# Side-chain substitutions in a minibinder against a DUF3365 protein

The target was a DUF3365 domain-containing protein from a Kiritimatiellia bacterium.

Target sequence: MRWMTILLSALMTSATWGADLELQAQAASMTLGKALKTRLLKALEAGDVAGAVAVCREEAPALADAISRDLGLSVGRTSLRVRNPDNQPDAWEKAGLLSLQQRLTEGEDAAAIAYSEWVEKSPEEKEFRYLKPIVTEPLCLTCHGGPIAPEVAQVLGELYPEDQAIGYTPGELRGAFTVRISGAEP

Starting minibinder: SPFSLKELFSEEEREKLKDLAKEGMFLEMYEFVKKAADNADEDRREKIKKLMADKKFFYYFFELE

Co-folded model of the target and the binder:
């Protein structure tokens, strides 16, 4: 039955998760980043301060969940200085954020760096984890800068009483996209 | 750009990648480029693999004309 052995060849071409996972994670990060930036820009162009804050509070988690479902992975955001306490980094994310912060301080290009490795999820299970740095852009300073408008501060104070996510300057590490991809280490 | 995208991709392929980038469909871009590498001769495949290994891979497609 020589034709039965031909089917095994096709399976090897679809098992590319090891070498390609970093690009998939980068694609997921950029998909979320573009979606959020587009919605933020739209709200700000309309002069809608409450809408701009809502992008980060209400739309960002829902959008991250939708993109995660569409792509078959987990993508979200995390930061050393969180506005939403639900975005607190776990131990791996904290170590990665500190590494990325140091590399940016040393002058490395944010577009050209990431932090990734295989991490044990449980004794029987591993996942590929990936962080892509989010640097502070001028647009971000509307809500995250040191000087923020009183109306923005009022909305942030009401929604995020424990907010740590102000006082950023351009080029500073704002946080990271955080990605998890289930699979086997090659 | 350290890569010649006109050398690596046809005009039709570049137009598709430009449209995907404009729409923010980055995983689809990755899959499209990977498929092109899989179908390419050895020289073109190796050049595409070098492009895909670059940490700025997706950023090069925002410069397409």
């Amino acid at each position: 039955m020589r034709w039965m052995t031909i089917l095994l060849s096709a399976l090897m071409t679809s098992a590319t998760w090891g070498a390609d996972l970093e690009l998939q994670a980068q694609a997921a990060s950029m998909t979320l980043g573009k979606a959020l930036k587009t919605r933020l820009l739209k709200a700000l162009e309309a002069g809608d301060v409450a809408g701009a804050v809502a992008v980060c509070r209400e739309e960002a988690p829902a959008l991250a969940d939708a993109i995660s479902r569409d792509l078959g992975l987990s993508v979200g955001r995390t930061s050393l200085r969180v506005r939403n306490p639900d975005n607190q980094p776990d131990a791996w994310e904290k170590a990665g954020l500190l590494s990325l912060q140091q590399r940016l301080t040393e002058g490395e290009d944010a577009a050209a760096i990431a932090y990734s490795e295989w991490v044990e999820k449980s004794p029987e299970e591993k996942e590929f984890r990936y962080l892509k740095p989010i640097v502070t852009e001028p647009l971000c300073l509307t809500c995250h800068g040191g000087p923020i408008a009183p109306e923005v501060a009022q909305v942030l104070g009401e929604l995020y009483p424990e907010d740590q996510a102000i006082g950023y300057t351009p080029g500073e590490l704002r946080g990271a996209f955080t990605v998890r991809i289930s699979g086997a280490e090659p | 750009s350290p890569f010649s995208l006109k050398e690596l991709f046809s005009e039709e392929e570049r137009e598709k990648l430009k449209d995907l980038a404009k729409e923010g469909m980055f995983l689809e871009m990755y899959e499209f480029v990977k498929k092109a590498a899989d179908n390419a001769d050895e020289d073109r495949r190796e050049k595409i693999k070098k492009l895909m290994a670059d940490k700025k891979f997706f950023y090069y497609f925002f410069e397409l004309e």

All structures and binding effects described here were predicted by computation rather than measured.

## The second helix and the N-terminal loop

L8I+L27M increased predicted affinity over the starting design. Binder position 8 had no stable target contact with either side chain. On the second helix, Leu27 had rested against the target's Gln24 and Ala27, and the longer, more flexible methionine also reached Leu71. The binder's Tyr30 gained a hydrogen bond to target Gln24, and its Lys49 met Thr16. Both substitutions were carried forward in the running best.

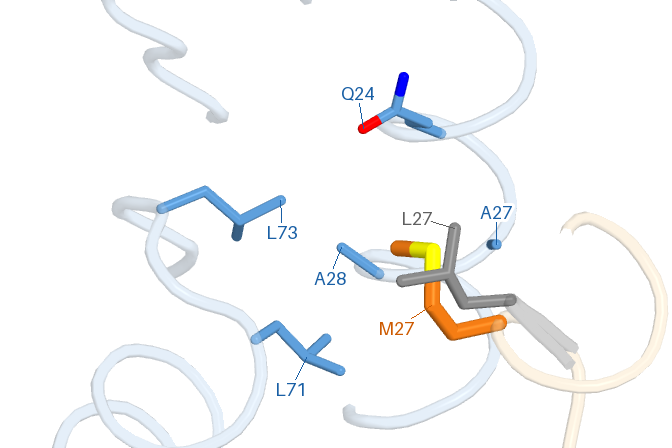
L27M near target Gln24, Ala27 and Leu71, with the old side chain gray, the new one orange and target residues blue. In every panel, a dashed line is a polar contact in that particular model; the discussion ignores those that don't recur across predictions.

S4D left predicted affinity essentially unchanged and was not kept. Neither serine nor aspartate in this binder loop engaged the target, although Lys49 lost its contact with target Thr16.

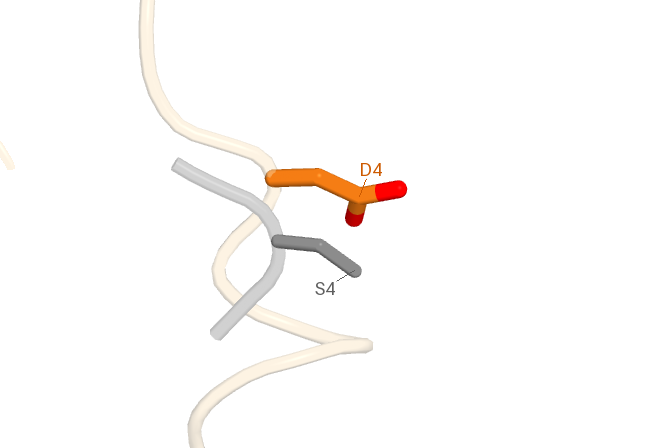
S4D, with no target residue close enough to draw.

## Around the target's Asp20 and Leu23

With K34M+K49R, predicted affinity decreased. The binder's Lys34 had formed a salt bridge with target Asp20, whereas neutral methionine found no lasting partner. Arg49 touched target Thr16 just as lysine had. The missing charge pair was the likelier cause, though the substitutions were not tested separately.

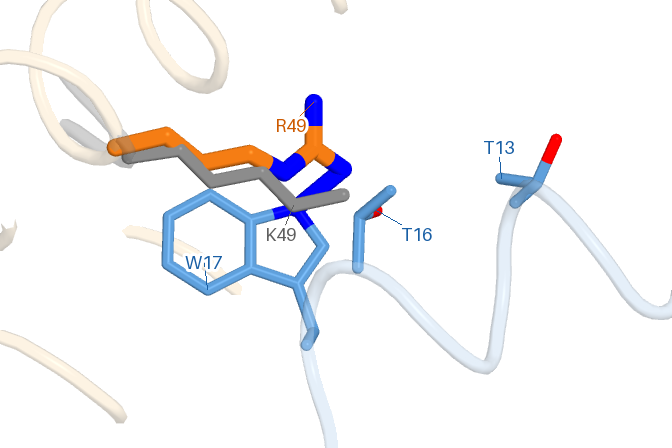
K49R beside target Thr13, Thr16 and Trp17.

M52W also lowered predicted affinity. Met52, on the binder's third helix, had leaned on target Leu23. Tryptophan kept that contact and added Trp17 and Ala19, while the binder's Lys55 reached Ile113 and Ala114. These gains did not explain the decrease; perhaps the rigid ring fitted less comfortably than methionine.

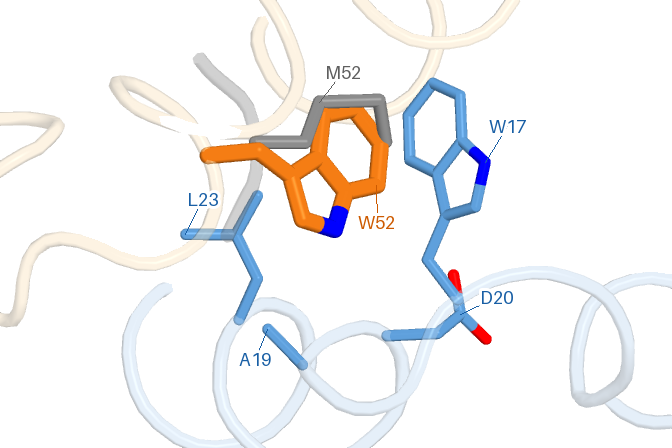
M52W among target Trp17, Ala19, Asp20 and Leu23.

For Y30R+K34P, the decrease in predicted affinity was large. The binder's Tyr30 had covered target Asp20, Leu23 and Gln24, hydrogen bonding to the last, while Lys34 paired with Asp20. The variant could not be placed reliably on the target. Losing the aromatic ring, losing the salt bridge or putting proline inside a helix could each have contributed.

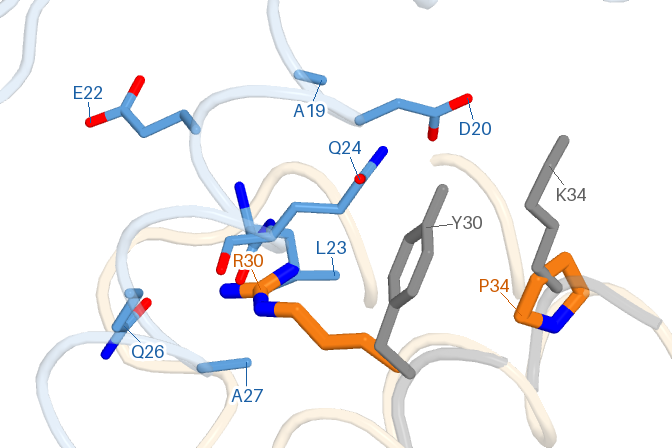
Y30R+K34P laid onto the earlier design's pose, near target Asp20, Leu23 and Gln24.

## The central contacts along the target helix

Predicted affinity fell with the reversion M27L. Leucine only grazed the target's Gln24, Ala27 and Leu71, where methionine had sat snugly, and the hydrogen bond from binder Tyr30 to Gln24 disappeared. Because Ile8 stayed in place, this variant isolated a benefit of Met27, plausibly the reach of its unbranched chain.

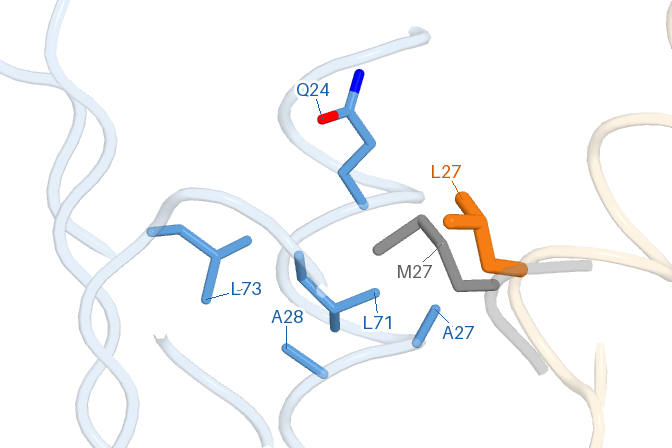
M27L facing target Gln24, Ala27 and Leu71.

F57I+Y59W, on the binder's fourth helix, decreased predicted affinity. Ile57 retained phenylalanine's contact with target Leu23, but Trp59 kept only Ala111, giving up tyrosine's contact with Met30. Hydrogen bonds from binder Tyr30 to Gln24 and from the Lys55 backbone to Gln26 were also lost. New contacts elsewhere, including binder Val33 with Leu23, apparently did not compensate.

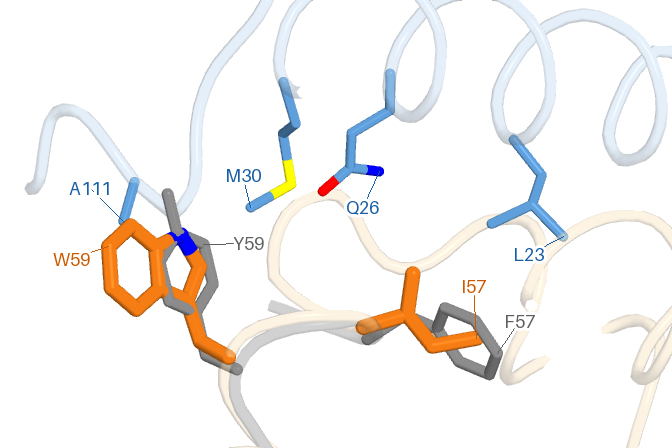
F57I+Y59W with target Leu23, Gln26, Met30 and Ala111.

Y30H brought a sharp drop in predicted affinity. Histidine still lay against target Asp20, Leu23 and Gln24, but hydrogen bonded to Asp20 instead of Gln24. The binder's Met27 lost Gln24 and Lys49 lost Thr16, although Lys34 and Lys55 gained contacts. The smaller, more polar ring probably covered Leu23 less well and could not reproduce the reach of tyrosine's hydroxyl.

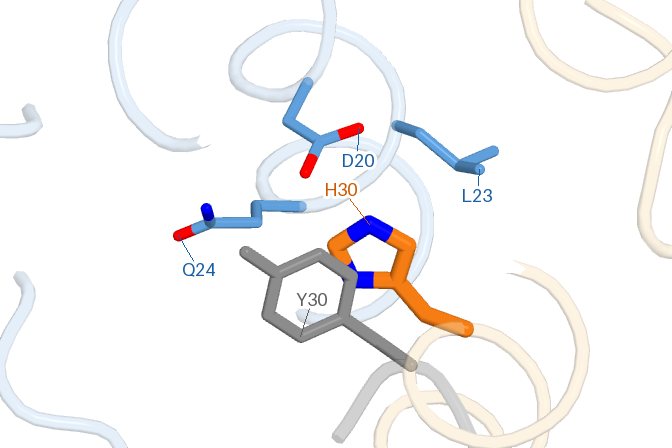
Y30H against target Asp20, Leu23 and Gln24.

Predicted affinity decreased steeply with F26K+K56N, and no trustworthy binding pose emerged. The binder's Phe26 had spread across target Ala27, Met30, Thr31 and Lys34, and its Lys56 had made a salt bridge with Asp109. The variant put a positive charge on a largely nonpolar patch near a target lysine while removing a charge pair elsewhere. Either could have been costly.

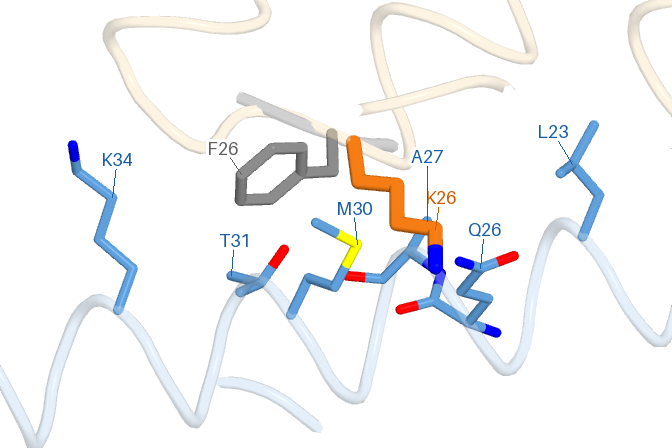
F26K laid onto the earlier design's pose, near target Ala27, Met30, Thr31 and Lys34.

## The rim and the fourth helix

A21Y increased predicted affinity. Ala21, on the binder's first helix, had no persistent target contact, while tyrosine just brushed target Met30. The binder's Lys55 also gained Ile113. An aromatic ring suits methionine's nonpolar side chain, but so light a touch explained the gain only partly. Tyr21 joined Ile8 and Met27 in the running best.

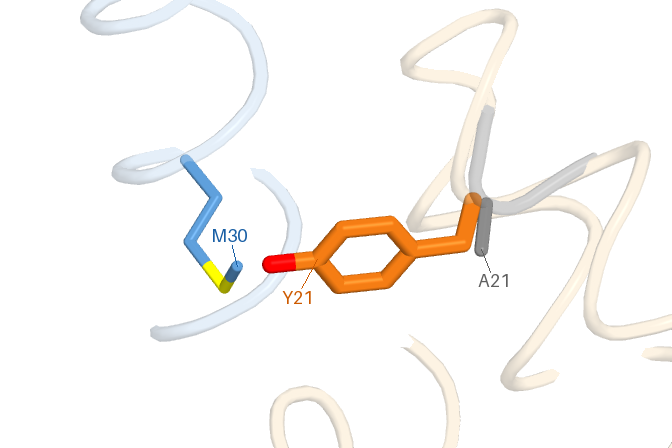
A21Y near target Met30.

F57V reduced predicted affinity. Valine still met target Leu23, and its backbone hydrogen bonded to Gln26, while the binder's Lys55 lost its own bond to that residue. Other contacts shifted too: binder Phe26 lost Thr31, Met27 exchanged Gln24 for Ala28, and Val33 reached Leu23. The smaller side chain may have let the binder settle into a less favorable fit.

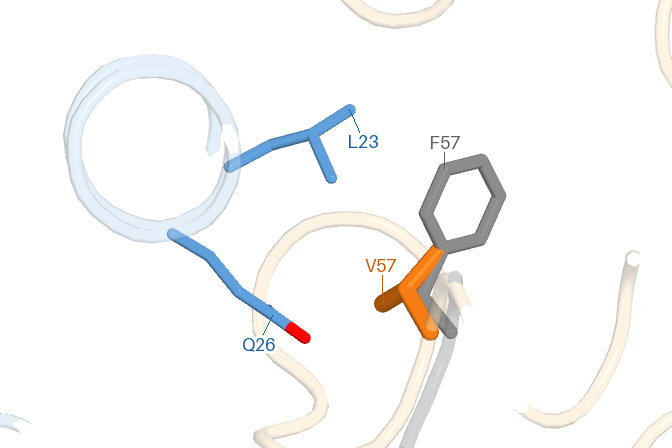
F57V beside target Leu23 and Gln26.

K49E+E65V made no appreciable difference to predicted affinity and was not adopted. By now the binder's Lys49 only skimmed target Met12 and Thr16, and glutamate skimmed Thr16 alone. Position 65, at the binder's tail, stayed unengaged. Binder Lys55 lost its Gln26 hydrogen bond and Ile113 contact, and Tyr59 lost Met30, suggesting that these were not individually essential.

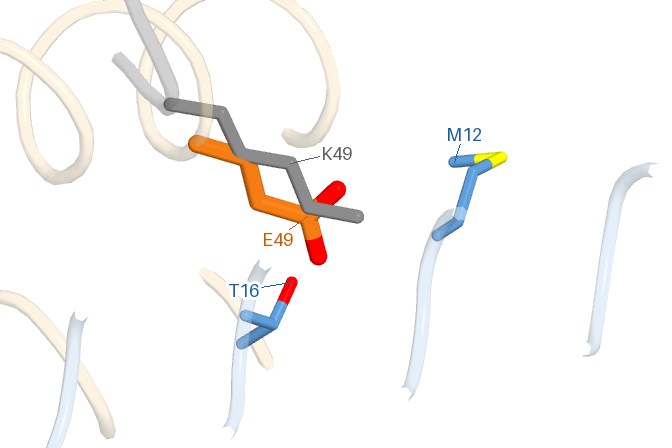
K49E near target Met12 and Thr16.

Predicted affinity held about level with E28D, so the running best stood. This second-helix position had no stable target contact before or after, and aspartate preserved the negative charge.

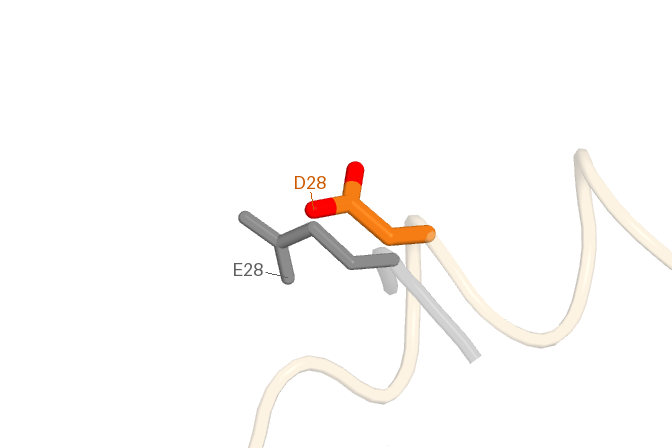
E28D, with no target residue near enough to show.

With G24A+F57L, predicted affinity decreased greatly. Gly24, in a binder loop, had lightly touched target Thr31 and Lys34; alanine pressed against that lysine. Leu57 retained the contact with target Leu23, but binder Met27 again traded Gln24 for Ala28. Alanine may have strained a turn suited to glycine, and leucine lacked phenylalanine's broad face, though their contributions could not be separated.

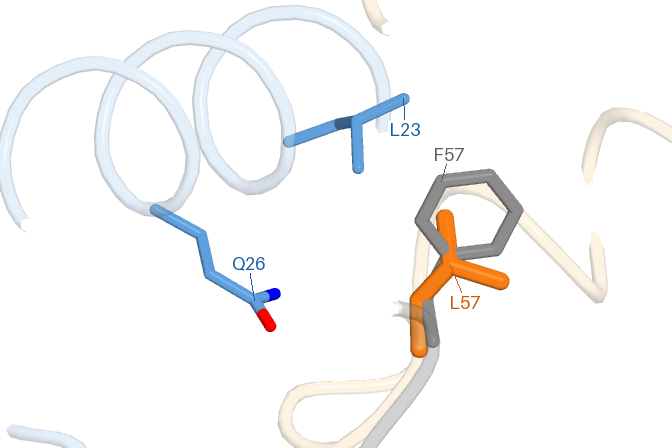
F57L next to target Leu23 and Gln26.

Y21L+F58Y caused a large decrease in predicted affinity, and the binder adopted a different pose. Leu21 grazed target Leu23, whereas Tyr21 had grazed Met30. The binder's Phe58 had nestled against target Gln26, Ala27 and Met30, but tyrosine met Met30 and Thr31. Its hydroxyl may have been hard to bury in the original site, although losing Tyr21 could also have mattered.

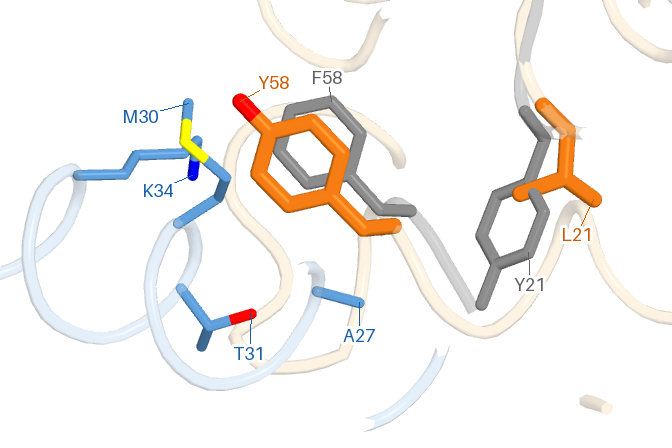
Y21L+F58Y with the old binder laid onto the new pose, near target Ala27, Met30, Thr31 and Lys34.

## What this target wants from a binder

The best design overall carried L8I+A21Y+L27M. Its interface was modelled with confidence, and its predicted affinity was far higher than the starting design's.

Final minibinder: SPFSLKEIFSEEEREKLKDLYKEGMFMEMYEFVKKAADNADEDRREKIKKLMADKKFFYYFFELE

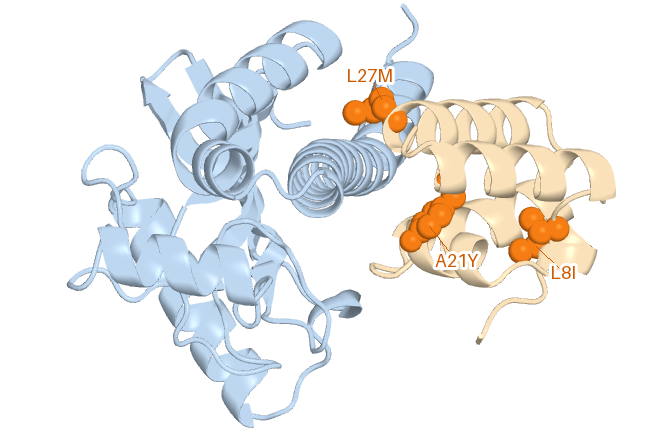
The whole final complex, with the target pale blue, the binder pale orange and side chains that differ from the start as orange spheres.

The predictions favored a largely aromatic binder face over the target's Leu23, Ala27 and Met30. Single substitutions gave the clearest guidance: tyrosine at binder position 30, within hydrogen-bonding reach of target Asp20 and Gln24; phenylalanine at 57 and methionine at 52, against Leu23; methionine at 27, extending to Leu71; and tyrosine at 21, on the rim near Met30.

Paired substitutions less directly supported keeping the binder's Phe26, Phe58, Tyr59 and Gly24, along with Lys34 and Lys56 opposite target Asp20 and Asp109. Binder Lys55 made another salt bridge, to Glu22, but was never varied. Binder positions 4, 28, 49 and 65 tolerated the changes tried in the neutral variants without offering a gain.

The predictions argued against shrinking the rings at binder positions 30 and 57 or enlarging Met52 to tryptophan, and more tentatively against charge at 26, a hydroxyl at 58 or proline in the second helix. Extra contacts alone did not reliably raise predicted affinity.